How can a small protein hold on to a surface that mixes greasy side chains, charged groups and exposed backbone? Burying hydrocarbon is favorable, but every polar group buried with it gives up water and needs a new partner. That is the problem posed here by an SDR family NAD(P)-dependent oxidoreductase from an unclassified Mesorhizobium, of which the sequence shown may be a single domain.

Target sequence: KAVETRSGGLDILINNAALFDLAPIVEISRASYDRLFCVNVAGTLFMLQAAARSMIARGKGGRIINMASQAGRRGEALVAVYCATKAAVISLTQSAGLDLIKHRINVNAIAPGVVDS

Starting 71-residue minibinder: MEREITREEYEEYKKIAIEKLGSGFIGNNRTYAYFPEDEDEDEPRVAIVEYDAETDTYTLFEAKGNILINQ

Structure prediction before any mutation:
């Protein structure tokens, strides 16, 4: 999704791409796998990449927040692919954070659980 | 706009952030974000509170433009 920042470049990216399907393991289709990874993982990564490039070019740092999920830390029946994509988002967040800190870009994730426990 | 805040202010903003967006942060567990109520309806507003353990400082960062929300 394109963003227009006419006055000074991008300060904050919020990555909130999420899609899921319900299927037992033995019924997961390749089409569903591809779609969930395209939206949840590739969508997060390449939007983050574009934002980071913009922030680096501006030279004033920035902040990126990816929406993960508690599902990315624990599995749950019927949503295996979704859980896997959210685990990938967590890993990408950690790697991007280590790489981008030298540009003063803070990369973090929110992992909403069900309501506070 | 960025300013240093007290620990008490940070904890209050953190509470608001969790209430608005849900609990749980991955990574350093020290950064929280939310969308404050709109006092100016022209542009979205984002607030981020951070703790920097290296300097032992708490920071509020507010932006009213230059924000991308990928949905």
């Amino acid at each position: 999704k394109a963003v227009e920042t006419r006055s000074g470049g991008l300060d904050i990216l919020i990555n909130n791409a999420a899609l899921f399907d319900l299927a037992p393991i033995v019924e997961i289709s390749r089409a569903s796998y591809d779609r969930l990874f395209c939206v949840n993982v590739a969508g997060t990564l390449f939007m983050l990449q574009a934002a980071a490039r913009s922030m680096i070019a501006r030279g004033k740092g920035g902040r990126i927040i990816n929406m993960a999920s508690q599902a990315g830390r624990r599995g749950e029946a019927l949503v295996a692919v979704y859980c896997a994509t959210k685990a990938a988002v967590i890993s990408l967040t950690q790697s991007a954070g280590l790489d981008l800190i030298k540009h003063r870009i803070n990369v973090n994730a929110i992992a909403p659980g069900v309501v506070d426990s | 706009m960025e300013r240093e805040i007290t620990r008490e202010e940070y904890e209050e903003y953190k509470k608001i952030a969790i209430e608005k967006l849900g609990s749980g942060f991955i990574g350093n567990n020290r950064t929280y974000a939310y969308f404050p109520e709109d006092e100016d309806e022209d542009e979205p507003r984002v607030a981020i509170v951070e703790y920097d353990a290296e300097t032992d400082t708490y920071t509020l960062f507010e932006a009213k433009g230059n924000i991308l929300i990928n949905q």

Nothing here is measured: the structures come from a model, and the effects on binding are predictions made by scoring them. Every mutation is in the binder, and each mutant is built from and compared with the current lead. At first that is the starting design, which the model cannot place on the target with confidence.

## Mutant 1: F25Y/L68M

What happens with F25Y in the binder's second strand and L68M in its sixth?

Result: The mutant comes out about level in the prediction and is not kept. Tyr25 only grazes the target's Arg73, Asn108 and Ala109. Met68 lies against target Ala2, Leu10 and Leu13 and forms backbone hydrogen bonds with Ile12 and Ile14, but these contacts bring no clear gain.

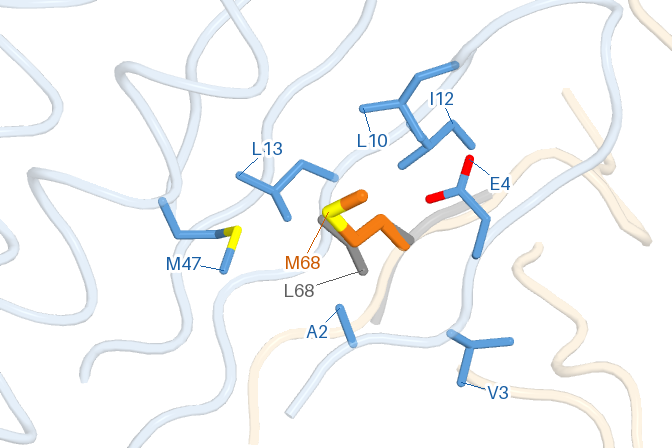
L68M near target Ala2, Leu10, Ile12 and Leu13, with the old side chain gray, the new one orange and target residues blue. Each close-up shows one of several predicted models, with close polar atoms joined by dashes; the discussion ignores those that don't recur across predictions.

## Mutant 2: L21Q/L68V

Suppose two leucines change, through L21Q in the first helix and L68V in the sixth strand?

Result: By the score, little changes. One site turns polar and the other shrinks, but the binder's position remains uncertain, so neither can be assigned a partner.

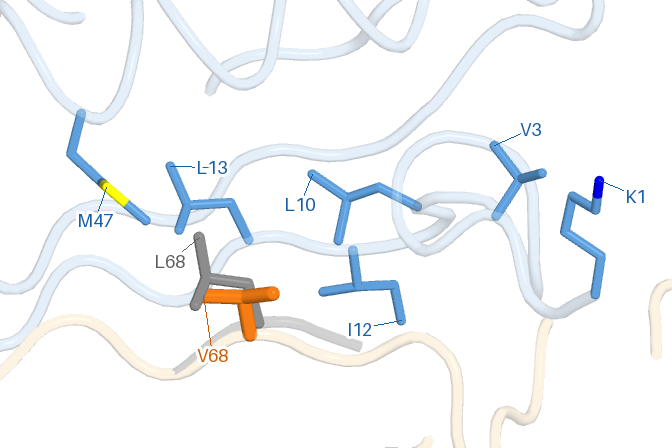
L68V with target Val3, Leu10, Ile12, Leu13 and Met47.

## Mutant 3: F25K

What does F25K do, trading a ring in the second strand for a flexible, positive chain?

Result: The mutant is about as likely to bind as the current lead, by the model. Lys25 merely brushes target Arg73 and Ala109, and it is not kept.

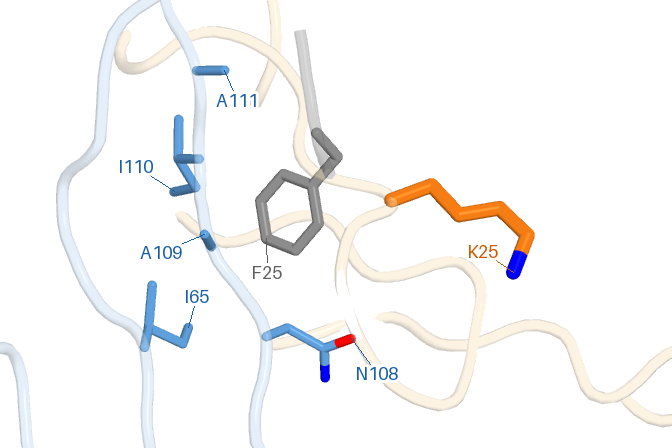
F25K with target Ile65, Asn108, Ala109, Ile110 and Ala111.

## Mutant 4: N28F/L68I

How does the binder respond to N28F in a loop and L68I in the sixth strand?

Result: The prediction is essentially a tie. Adding an aromatic ring and moving a side-chain branch yields no dependable placement, and the starting design stays in the lead.

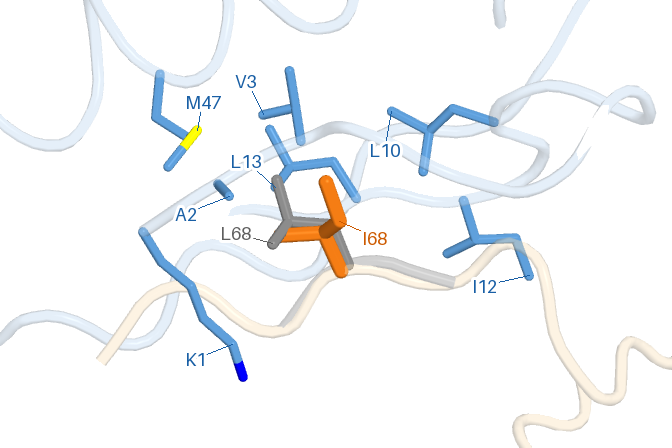
L68I with target Val3, Leu10, Ile12, Leu13 and Met47.

## Mutant 5: F25R/N66Y

What about F25R in the second strand together with N66Y in the loop before the sixth?

Result: This pair comes out behind in the prediction and is dropped. With no reliable arrangement before or after, contacts cannot explain the loss.

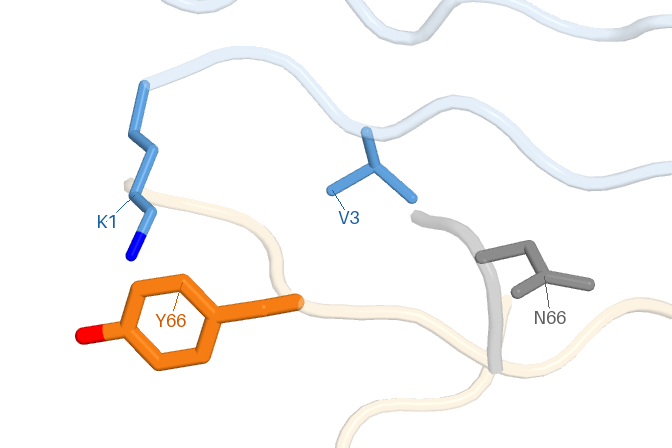
N66Y with target Lys1 and Val3, the old binder laid onto the new pose.

## Mutant 6: E50R

What follows from E50R, a charge reversal in the fourth strand?

Result: The mutant is inferior by the score and is set aside. The decline belongs to this one mutation, though the uncertain placement leaves its cause open.

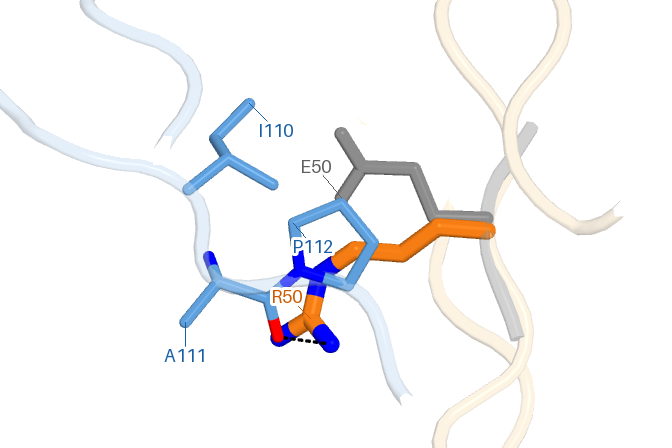
E50R with target Ile110, Ala111 and Pro112, the old binder laid onto the new pose.

## Mutant 7: T31L/N66Y

And if N66Y is paired with T31L in the third strand?

Result: The model finds this mutant less likely to bind, again without placing it firmly. Both Tyr66 mutants fall behind, which casts suspicion on the tyrosine, but it is never tested alone.

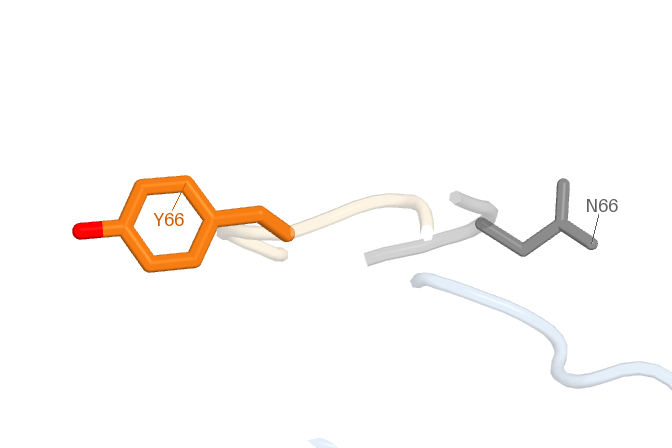
N66Y, the old binder laid onto the new pose, with no target residue close enough to draw.

## Mutant 8: T31S

What is the effect of T31S, which removes a methyl group and keeps the hydroxyl?

Result: The score is much the same. Ser31 touches and hydrogen-bonds to target Asn108, a sensible polar match that brings no clear advantage. The starting design remains the current lead.

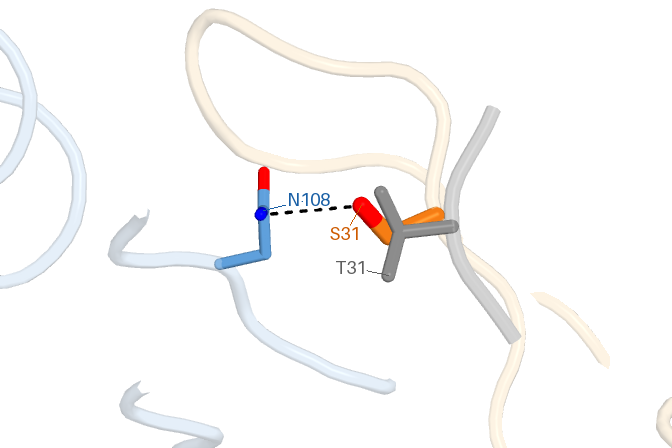
T31S with target Asn108.

## Mutant 9: F25I/I26G

What happens when neighbors in the second strand change together, as F25I/I26G?

Result: The mutant comes out far ahead in the prediction and becomes the current lead. Where no placement was trustworthy before, Ile25 now nestles among target Ala68, Arg73, Ile90, Ala109 and Ala111. Both Ile25 and Gly26 form backbone hydrogen bonds with target Ala109, as in strand pairing.

Isoleucine favors strands and suits this largely nonpolar patch, while glycine may let the backbones draw close. Since they arrive together, neither can take the credit alone.

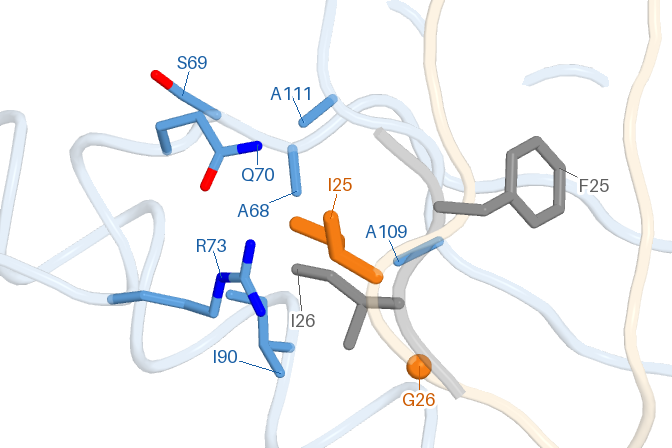
F25I/I26G with target Ala68, Arg73, Ile90, Ala109 and Ala111.

## Mutant 10: F61Y/I67V

How do two conservative mutations fare, F61Y in the fifth strand and I67V in the sixth?

Result: The mutant is far inferior by the score and is discarded. Like Phe61, Tyr61 rests against target Ile12 and Arg63, and it hydrogen-bonds to Asp11 where the phenylalanine simply touched it. Val67 still meets target Ile12. A hydroxyl that is costly to bury or a thinner cover for Ile12 might matter, but such similar contacts hardly explain so large a drop.

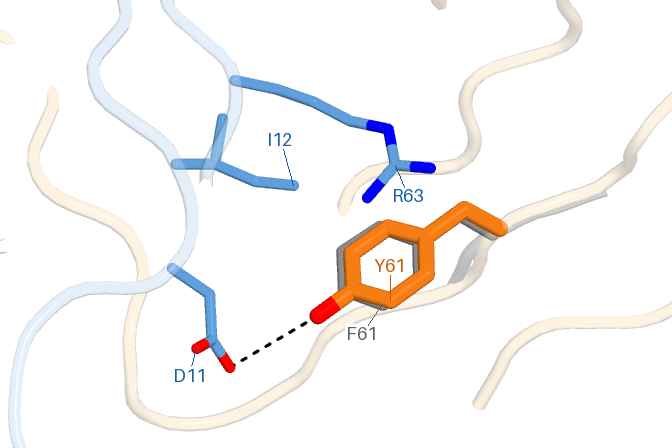
F61Y with target Asp11, Ile12 and Arg63.

## Mutant 11: E50Q/N70L

What if E50Q removes a charge from the fourth strand while N70L makes a sixth-strand site nonpolar?

Result: By the model, this mutant is much less likely to bind. In the current lead, Glu50 forms a salt bridge with target Arg63 and a hydrogen bond with Asn106. Asn70 hydrogen-bonds to target Asn15, touches Met47 and pairs its backbone with Ile14 and Asn16.

The mutant loses its well-defined placement. Glutamine cannot make the salt bridge and leucine has no side-chain hydrogen bond to offer, so either could contribute. Both original residues stay.

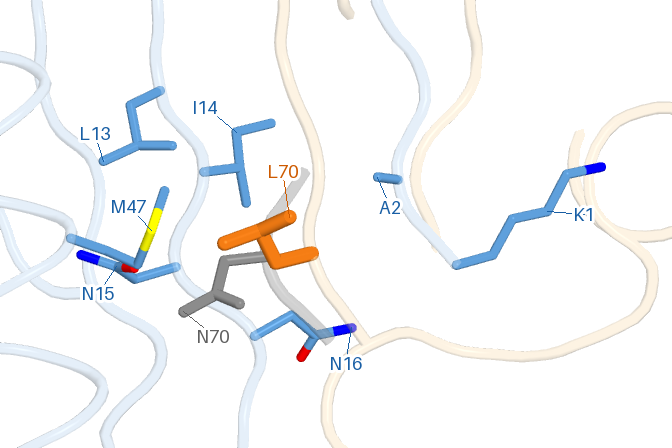
N70L with target Ile14, Asn15, Asn16 and Met47.

## Mutant 12: L21M/G24P

Where does the design stand with L21M in the first helix and G24P in the second strand?

Result: It is superior by the score, and both mutations are carried forward. Leu21 lay against target Met67 and Ile110, whereas the flexible Met21 reaches Ile14 and Met67. Pro24, like the glycine, only skims target Ala109 and Ile110, and now also Asp116.

Elsewhere, binder Arg30 gains a salt bridge and Tyr32 a hydrogen bond with target Asp116, and Ser23 bonds to the target's Val114 backbone. Binder Asn28 and Asn29 lose contacts with target Ile105 and Asn106. Proline may stiffen this stretch usefully, but its share cannot be separated from methionine's.

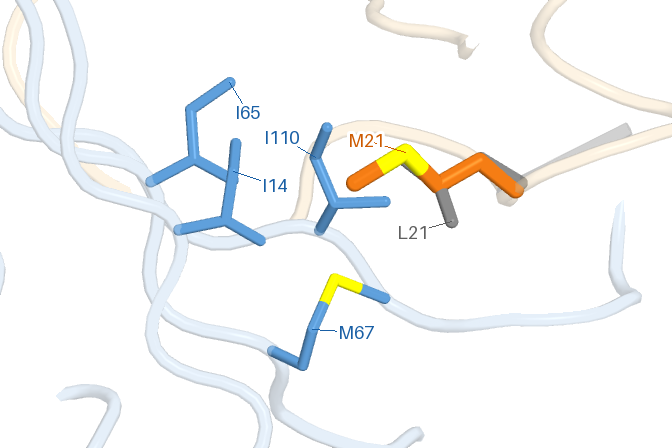
L21M with target Ile14, Ile65, Met67 and Ile110.

## Mutant 13: N66R/N70V

What comes of replacing two asparagines, with N66R in the loop and N70V in the sixth strand?

Result: The mutant draws about even in the prediction and is not adopted. Arg66 turns a hydrogen bond with target Asp11 into a salt bridge and reaches Thr5, Ser7 and Gly8, but also approaches the like-charged Arg58. Val70 keeps the backbone pairing and the contact with target Met47 while losing Asn15.

Binder Gly26 meanwhile trades its bond to target Ala109 for one to Gln94, and Ser23 and Ile25 lose hydrogen bonds. Gains and losses may cancel. In this setting, at least, Asn70's amide appears dispensable.

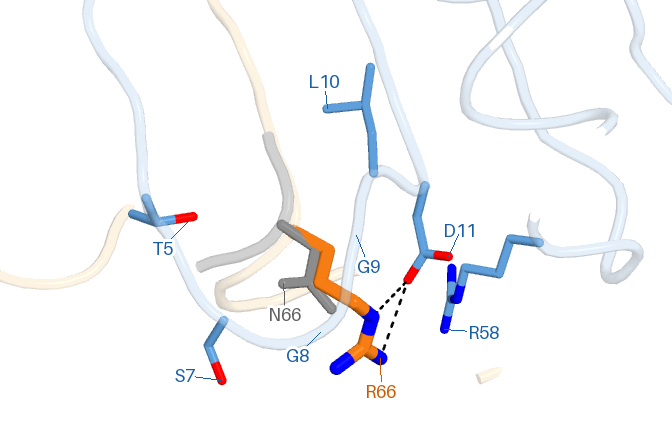
N66R with target Thr5, Ser7, Leu10, Asp11 and Arg58.

## Mutant 14: P24D/I67Q

How does the model judge P24D in the second strand combined with I67Q in the sixth?

Result: The mutant falls far behind in the prediction and is dropped. Pro24 sat lightly by target Ala109, Ile110 and Asp116, and Ile67 covered target Ile12. Now the binder has no dependable position. Aspartate might repel Asp116, and glutamine is a poor partner for a hydrocarbon side chain, but the two effects are not separated.

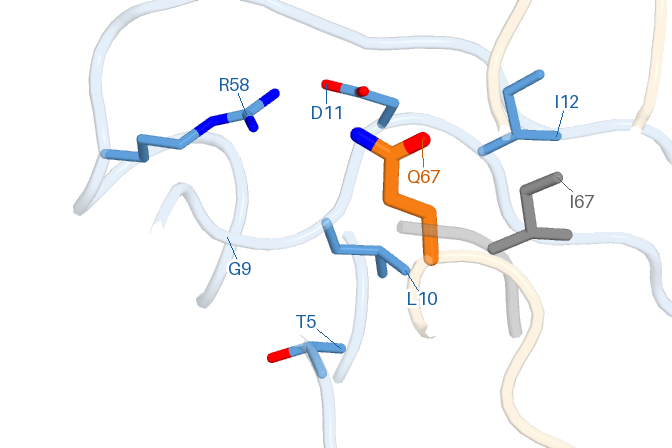
I67Q with target Leu10, Asp11, Ile12 and Arg58, the variant laid onto the earlier design's pose.

## Mutant 15: E12K

What does E12K, a charge reversal in the first helix, do by itself?

Result: The mutant is more likely to bind, by the model, and becomes the current lead. Neither Glu12 nor Lys12 keeps a steady contact with the target, although binder Ala63 newly touches target Asp11. The contacts do not really explain the gain. An indirect effect of easing the acidic binder's negative charge is one possibility.

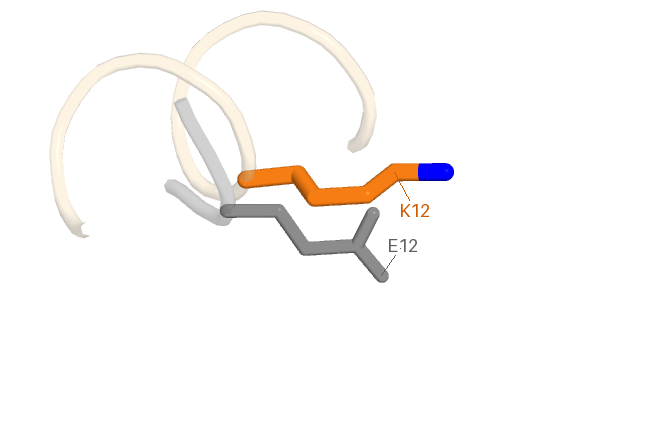
E12K, with no target residue close enough to draw.

## Mutant 16: I25T

What happens with I25T, which keeps the branched shape but introduces a hydroxyl?

Result: Threonine is inferior by the score, so isoleucine stays. Thr25 retains the backbone bonds to target Arg73 and Ala109, still touches Ile90 and Ala111, and adds a side-chain hydrogen bond to Arg73. It gives up Ile25's packing against target Gln70, Arg73 and Ile110.

Binder Asn28 and Asn29 regain contacts, while Ala63 and Leu68 lose touch with target Asp11 and Met47. This single mutation suggests that filling the pocket is worth more than the added hydrogen bond.

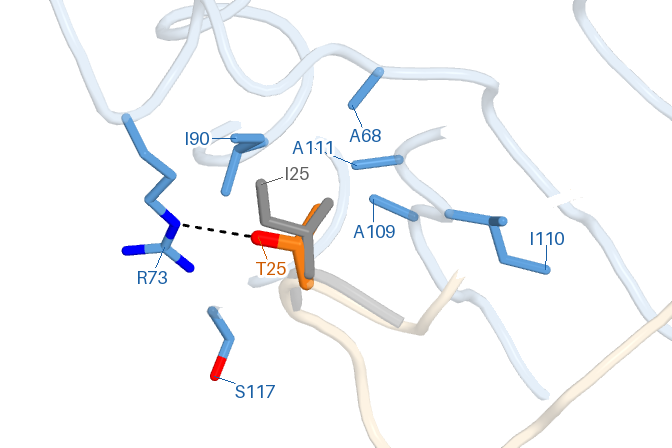
I25T with target Arg73, Ile90, Ala109, Ile110 and Ala111.

## Mutant 17: N29Q/Q71I

What about lengthening a loop side chain with N29Q and making the terminal residue nonpolar with Q71I?

Result: The pair comes out behind in the prediction and is not kept. Gln29 touches target Asn106 and keeps the backbone bond to Asn108, but loses the side-chain bond Asn29 made there. Ile71 holds the target's Lys1 backbone through its own backbone, where Gln71 used its side chain.

Binder Asn28 gains a bond to target Ile105, while Ala63 loses target Asp11 and Asn70 loses Ala17. The original amides may simply fit their partners better, though neither mutation is isolated.

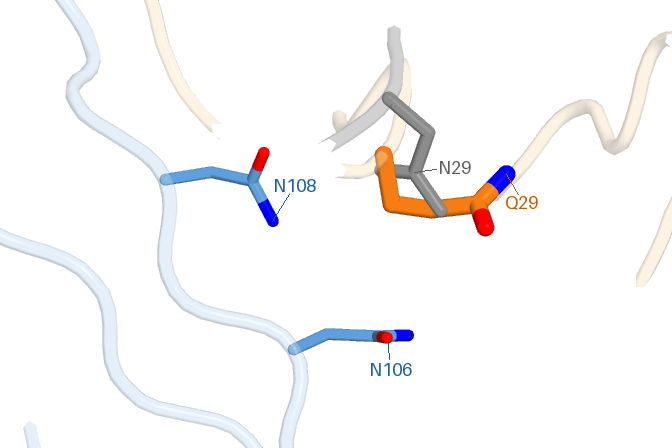
N29Q with target Asn106 and Asn108.

## What the target asks of a binder

The best design overall is mutant 15, carrying E12K/L21M/G24P/F25I/I26G. It comes out far ahead of the start in the prediction, with a confidently modelled interface.

Final sequence: MEREITREEYEKYKKIAIEKMGSPIGGNNRTYAYFPEDEDEDEPRVAIVEYDAETDTYTLFEAKGNILINQ

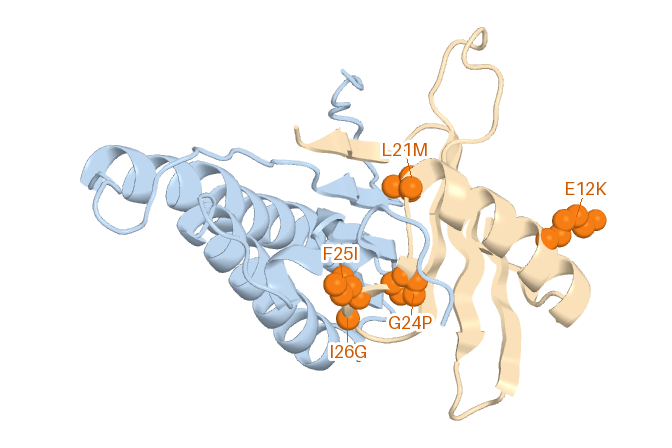
The whole final complex, with the target pale blue, the binder pale orange and side chains that differ from the start as orange spheres.

The predictions favor a binder that pairs backbone with two target strands. Binder residues 23 to 28 run along target Val107 to Ala111, and residues 66 to 70 along target Asp11 to Ala17. Position 25 favors isoleucine in the pocket around target Ile90, Ala109 and Ala111, with glycine beside it at 26. Nonpolar side chains cover the rest: binder Val46, Ile48, Phe61 and Ile67 gather around target Ile12, Phe35 meets Ile14, Met21 meets Met67, and Leu68 meets Leu13 and Met47.

Around this core, the predictions favor matched polar groups. Binder Glu2 and Glu50 pair with target Arg63, binder Lys14 with target Asp116, and binder Asn29 and Thr31 with target Asn108. Lysine is preferred at binder position 12, for reasons the contacts leave open.

The predictions argue against threonine at 25 and, more tentatively, against removing the acid at 50, adding one at 24, or altering the side chains around target Ile12, since the large losses there come from paired mutations. Extra hydrogen bonds and salt bridges do not reliably help, so the modelled advantage appears to lie in keeping the strands paired and the nonpolar surfaces covered.